# A nanobody against a bacterial nucleotidyl transferase domain protein

The target is a bacterial polymerase nucleotidyl transferase domain-containing protein.

Target sequence: MPRLEKREEILEKLGELKPLLKQEYGVVKLGLFGSVAWGDNTEDSDVDILIEVQRPKFTLFDFVGLKQFLEEKLNCKVDLVMERAIKPRLRKSIFSEVIYV

Starting nanobody, numbered sequentially along the chain: QVQLQESGGGLVQPGGSLRLSCIASGRTSRINAMGWFRQVPGKERTFVSGIYLDDGSAYYVNSVKGRFTISRDRAKNTVYLQMNSLKPEDTAVYYCAAEDPELWQFYWGQGTQVTVSS

Co-folded model of the target and the binder:
């Protein structure tokens, strides 16, 4: 049986954070994928988060800072993925399962 | 190739201050941002603060806001981390980092130990 309680908790928190992430980091798309999205997670599972950013100066420091901010707010480990950085062979799989907020 | 050399670590009492320095050399025209990470034994290296070199825009993790200040001296290819009101929780090895925006990678310094203990 899929475990959907964590999925819904994470989606709610991401929805609440999205305006701040747009304002401070330029995030225009924010989605959940991976084991938490499909309910096949454990308590120790990383939360896989997909972002698309539209901002002229988005550095690797911004990326790492955003990852740490999300980990703090969600109280769990986050695997943060930029849409542009998805390996081509993985794009179809990820986009078919992603849940945007 | 960019080389980073840190200095300024040491032992201080709680409430004390330290100033870390990081000098960049080599092909420094490629880097657009520098910053600091820290690592406690047995844990992952975590971000502390970063600065854009062109305009001096800086940002910090919440746990250090108001206590730490990052700054740069463009003429010397150096960034500084002024650490005030130090707490035992700030004890870590502090690493300087510089972003290579083309490779989407950090260059790293060797690390400098900061120990906050009575």
């Amino acid at each position: 049986m899929p475990r959907l309680e964590k999925r819904e908790e994470i989606l709610e928190k991401l929805g609440e954070l999205k305006p701040l992430l747009k304002q401070e980091y330029g995030v225009v798309k924010l989605g959940l994928f991976g084991s938490v999205a499909w309910g096949d997670n454990t308590e120790d599972s990383d939360v896989d988060i997909l972002i698309e950013v539209q901002r002229p100066k988005f550095t690797l420091f911004d990326f790492v800072g955003l990852k740490q901010f999300l980990e703090e707010k969600l109280n769990c480990k986050v695997d943060l993925v930029m849409e542009r950085a998805i390996k081509p062979r993985l794009r179809k799989s990820i986009f078919s399962e992603v849940i945007y907020v | 190739q960019v080389q980073l050399q840190e200095s300024g670590g040491g032992l201080v009492q709680p409430g004390g201050s330290l100033r870390l320095s990081c000098i960049a050399s080599g092909r420094t025209s490629r880097i657009n941002a520098m910053g600091w990470f820290r690592q406690v034994p047995g844990k992952e290296r975590t971000f502390v603060s970063g600065i854009y070199l062109d305009d001096g825009s800086a940002y910090y993790v919440n746990s250090v806001k108001g206590r730490f200040t990052i700054s740069r001296d463009r003429a010397k290819n150096t960034v500084y981390l002024q650490m005030n009101s130090l707490k035992p929780e700030d004890t870590a090895v502090y690493y300087c980092a510089a972003e290579d925006p083309e490779l989407w990678q950090f260059y790293w310094g060797q690390g400098t130990q900061v120990t906050v203990s009575s």

Every structure and effect on binding here is a prediction, presumably reasonable but never measured.

## Trial 1: S57E and Y59K

With S57E and Y59K in CDR2, the modelled interaction gets stronger. The binder's Ser57 has no steady partner, whereas Glu57 forms a salt bridge with target Lys57. Binder Tyr59 hydrogen-bonds to target Thr59 and lies against Phe61 and Asp62. Lysine trades these contacts for a salt bridge to Asp62 and packing on Tyr25, despite approaching the positive Arg55. Charge pairing plausibly explains the gain, though neither mutation can be credited alone. Both enter the baseline.

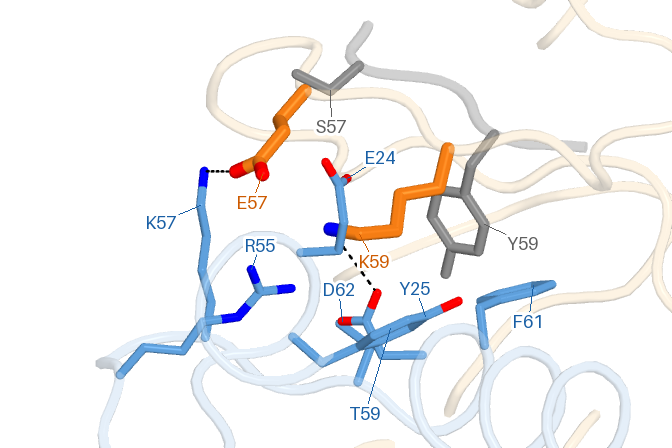
S57E and Y59K near target Tyr25, Arg55, Lys57 and Asp62, with old side chains gray, new ones orange and target residues blue. The close-ups each come from a single predicted structure, whose polar contacts are dashed; the text follows the consensus of the predictions, so the two can differ.

## Trial 2: Y52W and W104V

Pairing Y52W in CDR2 with W104V in CDR3 is disfavored by the calculation. Trp52 rests on target Lys57 and Thr59 just as tyrosine does. Trp104, however, covers target Leu60 and Phe63, while the short valine only grazes Leu60. That lost hydrophobic contact is the likelier cause, and a new salt bridge from binder Glu57 to target Arg55 does not compensate. The baseline stays.

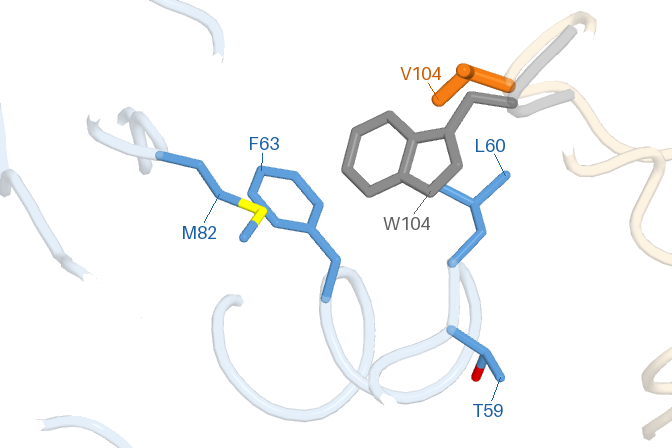
W104V beside target Thr59, Leu60 and Phe63.

## Trial 3: A33S

A33S in CDR1 leaves the prediction essentially unchanged. Alanine touches target Thr59 and Phe61, and serine retains only Phe61. A small polar group seems tolerable beside this ring but brings no advantage, so Ala33 remains.

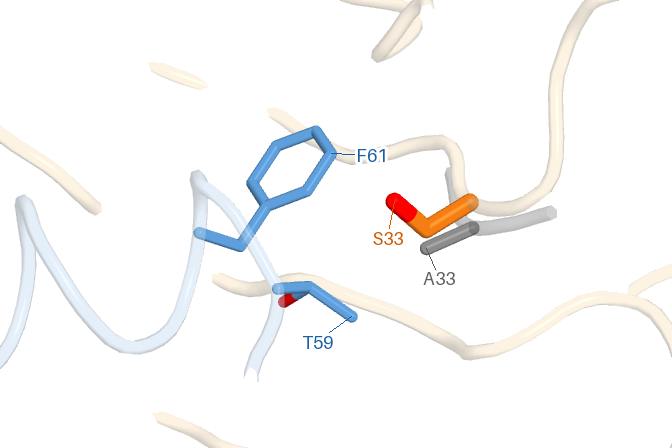
A33S next to target Thr59 and Phe61.

## Trial 4: G50R

G50R in CDR2 comes out ahead in the prediction. Glycine hardly reaches target Phe61, while arginine lies against the ring and forms a salt bridge with the neighboring Asp62. It also nears target Arg55, and the salt bridges made by the binder's Glu57 and Lys59 disappear. Since the design gains while losing those charge pairs, filling the space beside Phe61 may be the main benefit. Arg50 joins the baseline.

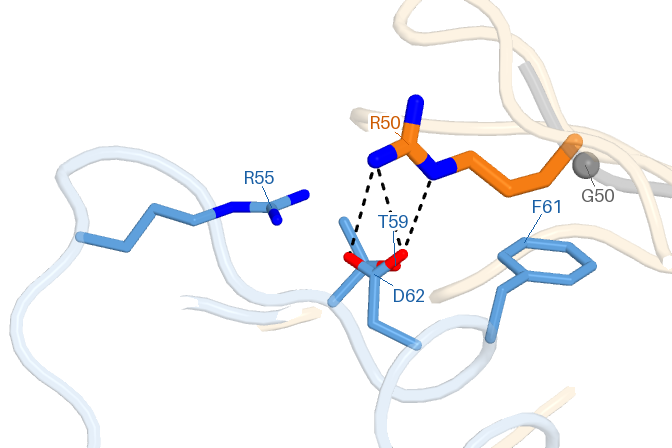
G50R with target Arg55, Phe61 and Asp62.

## Trial 5: N32D and G35L

The CDR1 mutations N32D and G35L are computed to be strongly unfavorable. In the baseline, Asn32 brushes target Thr59 and Gly35 brushes Phe61. The variant has no reliable placement on the target, so there are no new contacts to read, and this trial cannot separate the added charge from the added bulk. Neither is kept.

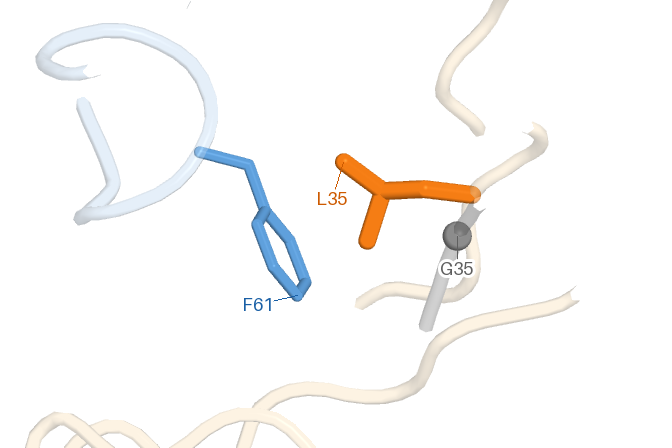
G35L near target Phe61.

## Trial 6: G35L

With G35L alone, the modelled interaction gets much weaker. Again the complex cannot be placed with confidence, so leucine is enough to account for the previous result. Gly35 lies just within reach of target Phe61, and its lack of a side chain probably leaves room for the ring. Even a hydrophobic replacement could crowd that space, and glycine stays.

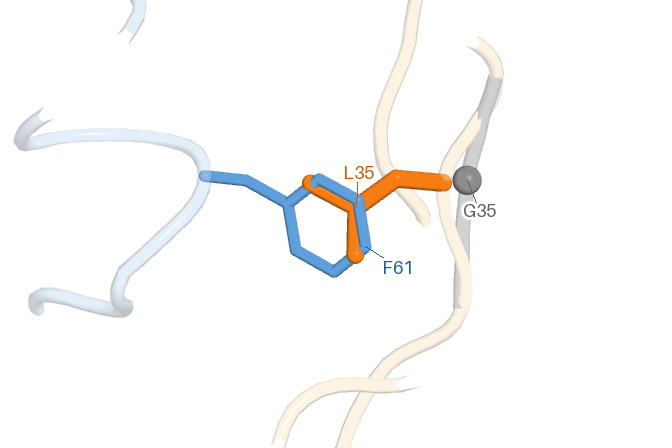
G35L laid onto the baseline pose, beside target Phe61.

## Trial 7: Y52G and F106I

Y52G in CDR2 with F106I in CDR3 falls far behind in the prediction. Glycine gives up the packing of Tyr52 on target Lys57 and Thr59. Ile106 still meets Leu60 and Phe61, but replaces a flat ring with a shorter, branched group. In the framework, Phe47 loses target Phe61 and Glu44 loses its salt bridge to target Lys77, suggesting that the binder sits differently. Either mutation could contribute, and both are dropped.

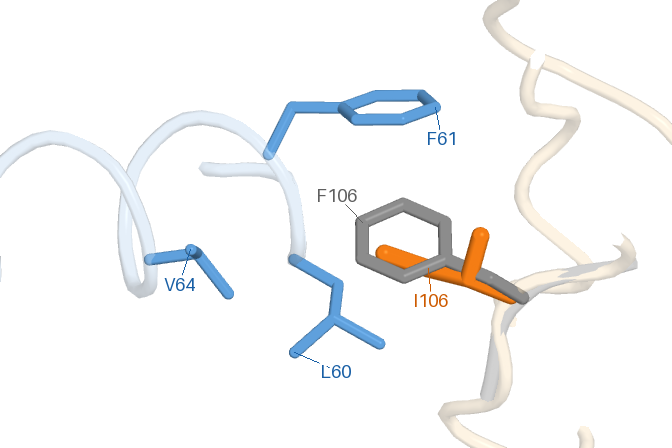
F106I against target Leu60, Phe61 and Val64.

## Trial 8: G35D

G35D is heavily disfavored by the calculation. Where glycine lightly touches target Phe61, aspartate leaves no dependable model of the complex. Burying a carboxylate by an aromatic ring should be costly, but leucine has a similar effect, so lack of room is the simpler inference. The baseline keeps Gly35.

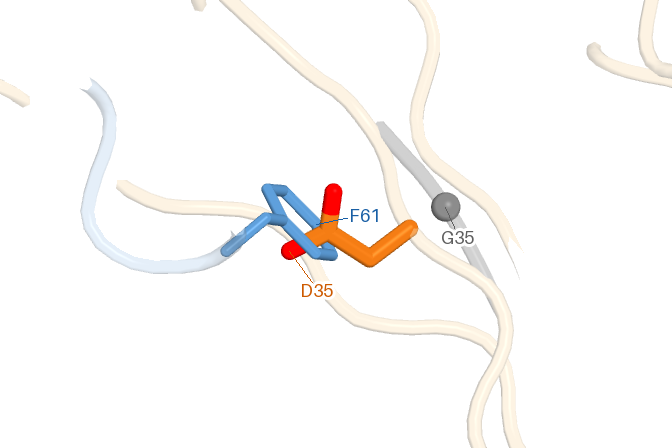
G35D superimposed on the baseline pose, near target Phe61.

## Trial 9: N32R

N32R makes little difference to the modelled interaction. Asparagine skims target Thr59, and arginine extends that light contact to Phe58 in the same loop without finding a charged partner. The position looks peripheral, and Asn32 is retained.

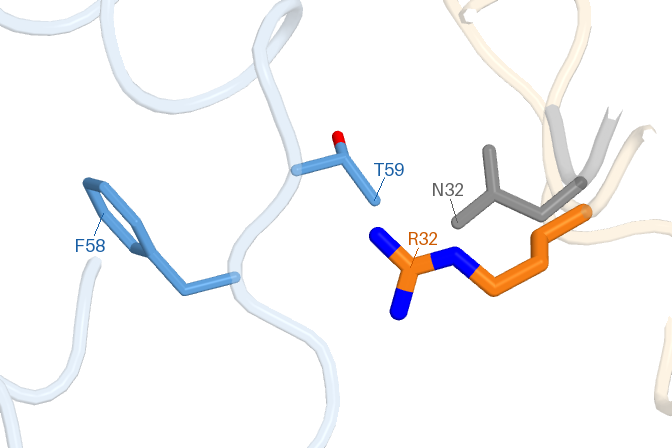
N32R alongside target Phe58 and Thr59.

## Trial 10: F106V

On its own, F106V is computed to be highly unfavorable. Valine contacts the same target residues as phenylalanine, Leu60 and Phe61, but presumably covers them less fully. Elsewhere, binder Arg45 gains a backbone hydrogen bond to target Gln68, Glu44 loses target Lys77, and Arg50 moves away from target Arg55. These shifts hint that the ring helps seat the whole nanobody. Phe106 stays.

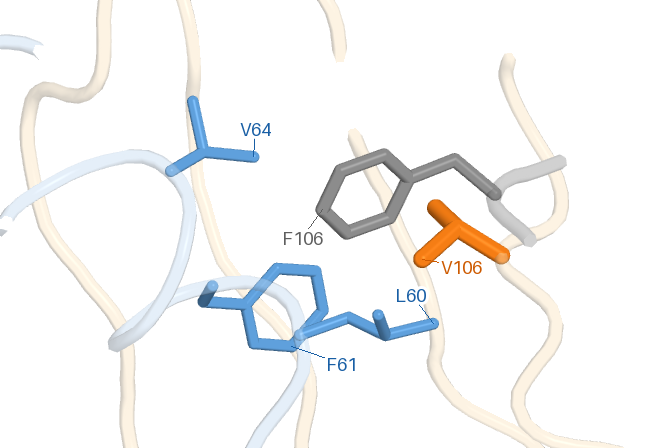
F106V facing target Leu60, Phe61 and Val64.

## Trial 11: W104Y

W104Y comes out about level in the prediction. Tryptophan spans target Thr59, Leu60 and Phe63, whereas tyrosine packs only on Leu60. Alongside the valine variant, this suggests that firm contact with Leu60 matters more than the wider reach. The baseline retains Trp104.

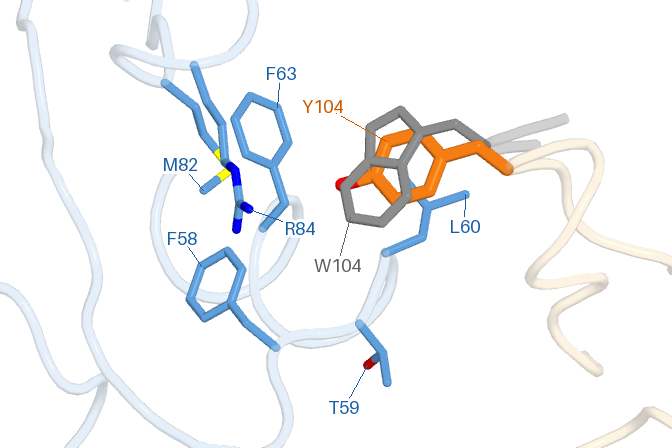
W104Y near target Thr59, Leu60 and Phe63.

## Trial 12: Y52F and E99Y

Together, Y52F in CDR2 and E99Y in CDR3 are computed to be roughly neutral. Phe52 preserves the packing on target Lys57 and Thr59 without a hydroxyl. Tyr99 lies along target Thr59, Leu60 and Phe61 as glutamate does, but loses the hydrogen bond to the Leu60 backbone. That bond may be dispensable, or the ring or the other mutation may offset its loss. Neither is carried forward.

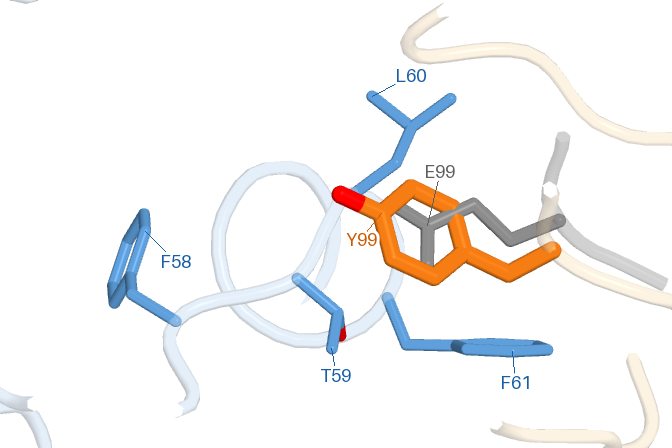
E99Y over target Thr59, Leu60 and Phe61.

## Trial 13: N32G and F106I

When N32G accompanies F106I, the modelled interaction gets weaker. Gly32 loses asparagine's faint contact with target Thr59. Ile106 keeps Leu60 and Phe61, but binder Phe47 again comes off Phe61. New hydrogen bonds from binder Glu99 to target Thr59 and the Phe61 backbone do not make up the difference. Given the valine result, the missing ring at 106 is the likelier cause. The baseline stands.

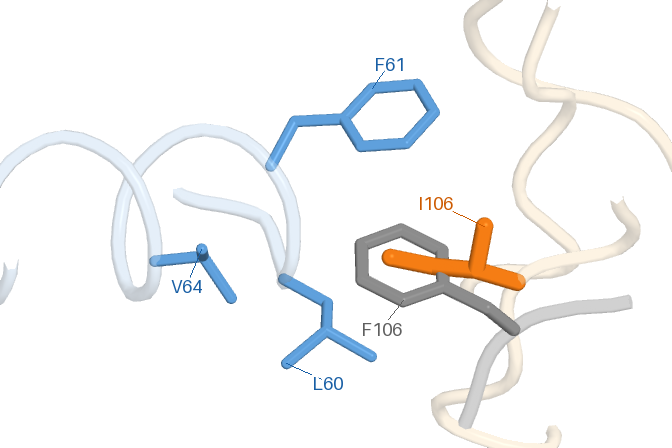
F106I beside target Leu60, Phe61 and Val64.

## Trial 14: E57Q and F106R

The combination of E57Q and F106R is strongly disfavored by the calculation. Binder Glu57 now only skirts target Arg55 and Lys57, and the neutral glutamine has no steady contact. Arg106 holds Leu60 but loses Phe61, while binder Trp104 slips off target Thr59. A charged group in place of a ring on this hydrophobic patch is probably the larger problem, though the pair leaves that unproven. Both are discarded.

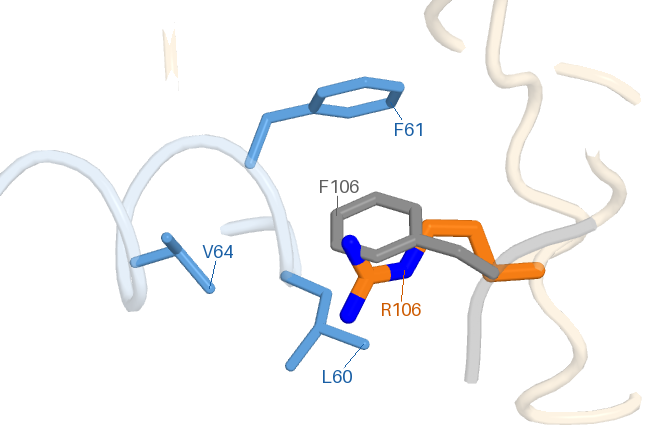
F106R near target Leu60, Phe61 and Val64.

## Trial 15: A97N and F106I

With A97N and F106I in CDR3, the design ends up far behind in the prediction. Ala97 and Phe106 both pack on target Phe61, with Phe106 also covering Leu60, but the variant finds no trustworthy binding position. A polar amide against Phe61 may compound the loss of the binder's ring, although asparagine is not tested alone. The baseline is unchanged.

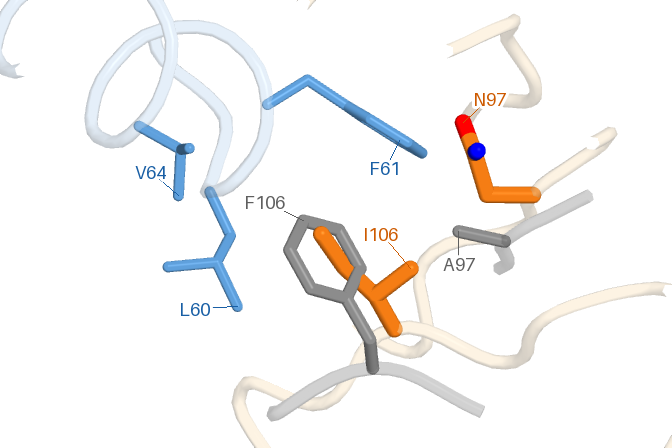
A97N and F106I by target Leu60, Phe61 and Val64.

## Trial 16: R50H

R50H leaves the modelled interaction about as strong as before. Histidine packs on target Phe61 and Asp62, giving up arginine's salt bridge but also avoiding target Arg55. Binder Lys59 recovers its salt bridge to Asp62, Phe106 gains target Val64, and Thr46 loses target Gln68. Position 50 thus seems to need bulk against Phe61, while Asp62 can take its partner from elsewhere. Arg50 remains.

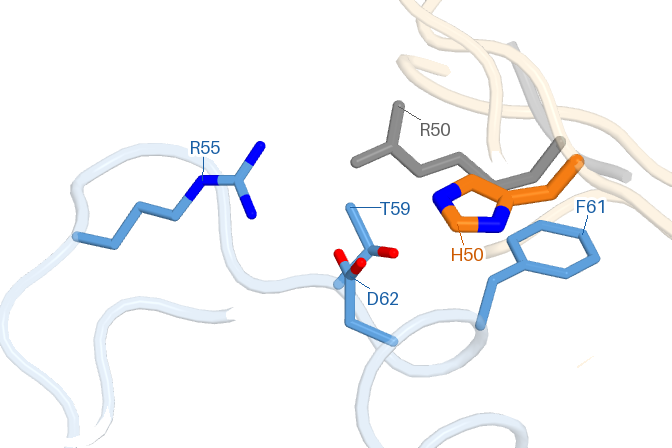
R50H with target Arg55, Phe61 and Asp62.

## Trial 17: Y52I

Y52I in CDR2 is favored by the calculation. Tyrosine packs on target Lys57 and Thr59, while isoleucine touches both only lightly, so the contacts do not explain the gain. A more compact side chain might let CDR2 settle better against this target loop, but that is conjecture. Ile52 enters the baseline.

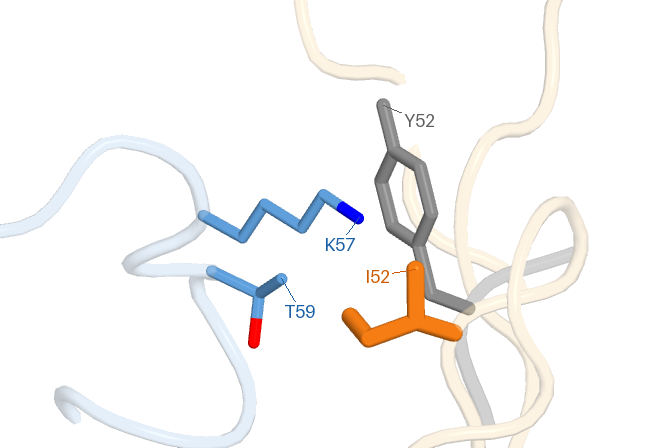
Y52I beside target Lys57 and Thr59.

## Trial 18: A97L

A97L is computed to be about neutral. Leucine packs on target Phe61 just as alanine does and gains no other partner. This side of the ring apparently has room for a larger hydrophobic group without rewarding it, and Ala97 stays.

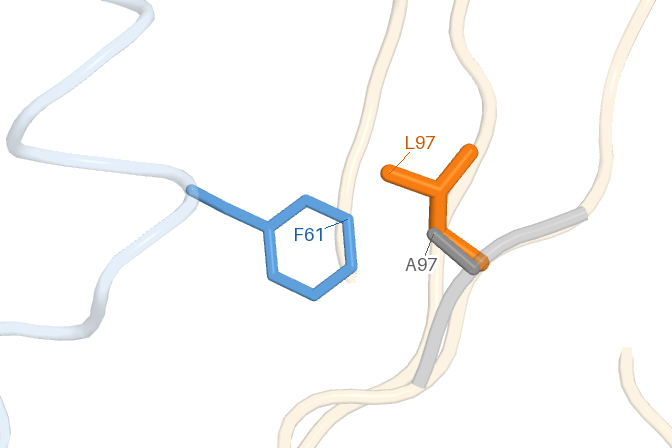
A97L against target Phe61.

## The final design

The best design is the baseline from trial 17, carrying G50R, Y52I, S57E and Y59K, all in CDR2. It comes out far ahead of the start in the prediction, with a confidently modelled interface.

Final sequence: QVQLQESGGGLVQPGGSLRLSCIASGRTSRINAMGWFRQVPGKERTFVSRIILDDGEAKYVNSVKGRFTISRDRAKNTVYLQMNSLKPEDTAVYYCAAEDPELWQFYWGQGTQVTVSS

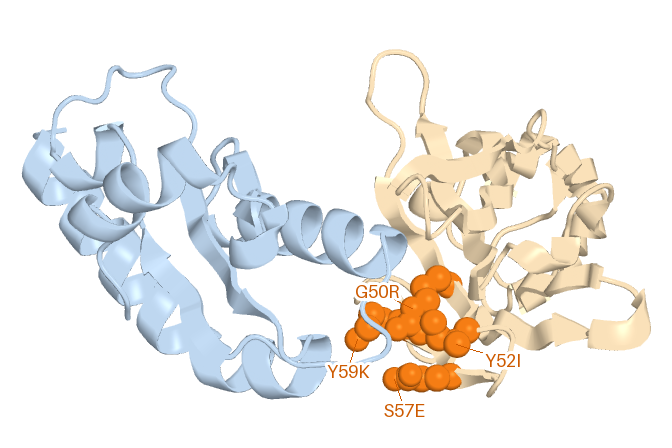
The final complex, with the target pale blue, the binder pale orange and side chains that differ from the start shown as orange spheres.

## What the predictions favor for this target

The predictions favor a binder that encloses target Phe61 and its helical neighbors Leu60 and Val64. Binder Ala33, Phe37, Phe47, Arg50, Ala97, Glu99 and Phe106 all meet Phe61. Position 106 is best left as phenylalanine, 104 suits a large aromatic on Leu60, and 50 benefits from arginine or histidine against Phe61. Position 33 accepts alanine or serine, and 97 alanine or leucine.

Around this core, the calculation favors complementary charges on CDR2. In the final model, binder Arg50 pairs with target Asp62, Asp54 and Asp55 with Lys57, Glu57 with Arg55, and Lys59 with Glu24. These partners shift between designs, so the overall charge match probably matters more than any single salt bridge. At 52, isoleucine is preferred to tyrosine.

The changes to avoid are adding a side chain at Gly35 and swapping Phe106 for a smaller or charged residue. Val104, Gly52 and Asn97 also deserve caution, although each appears only in a disfavored pair.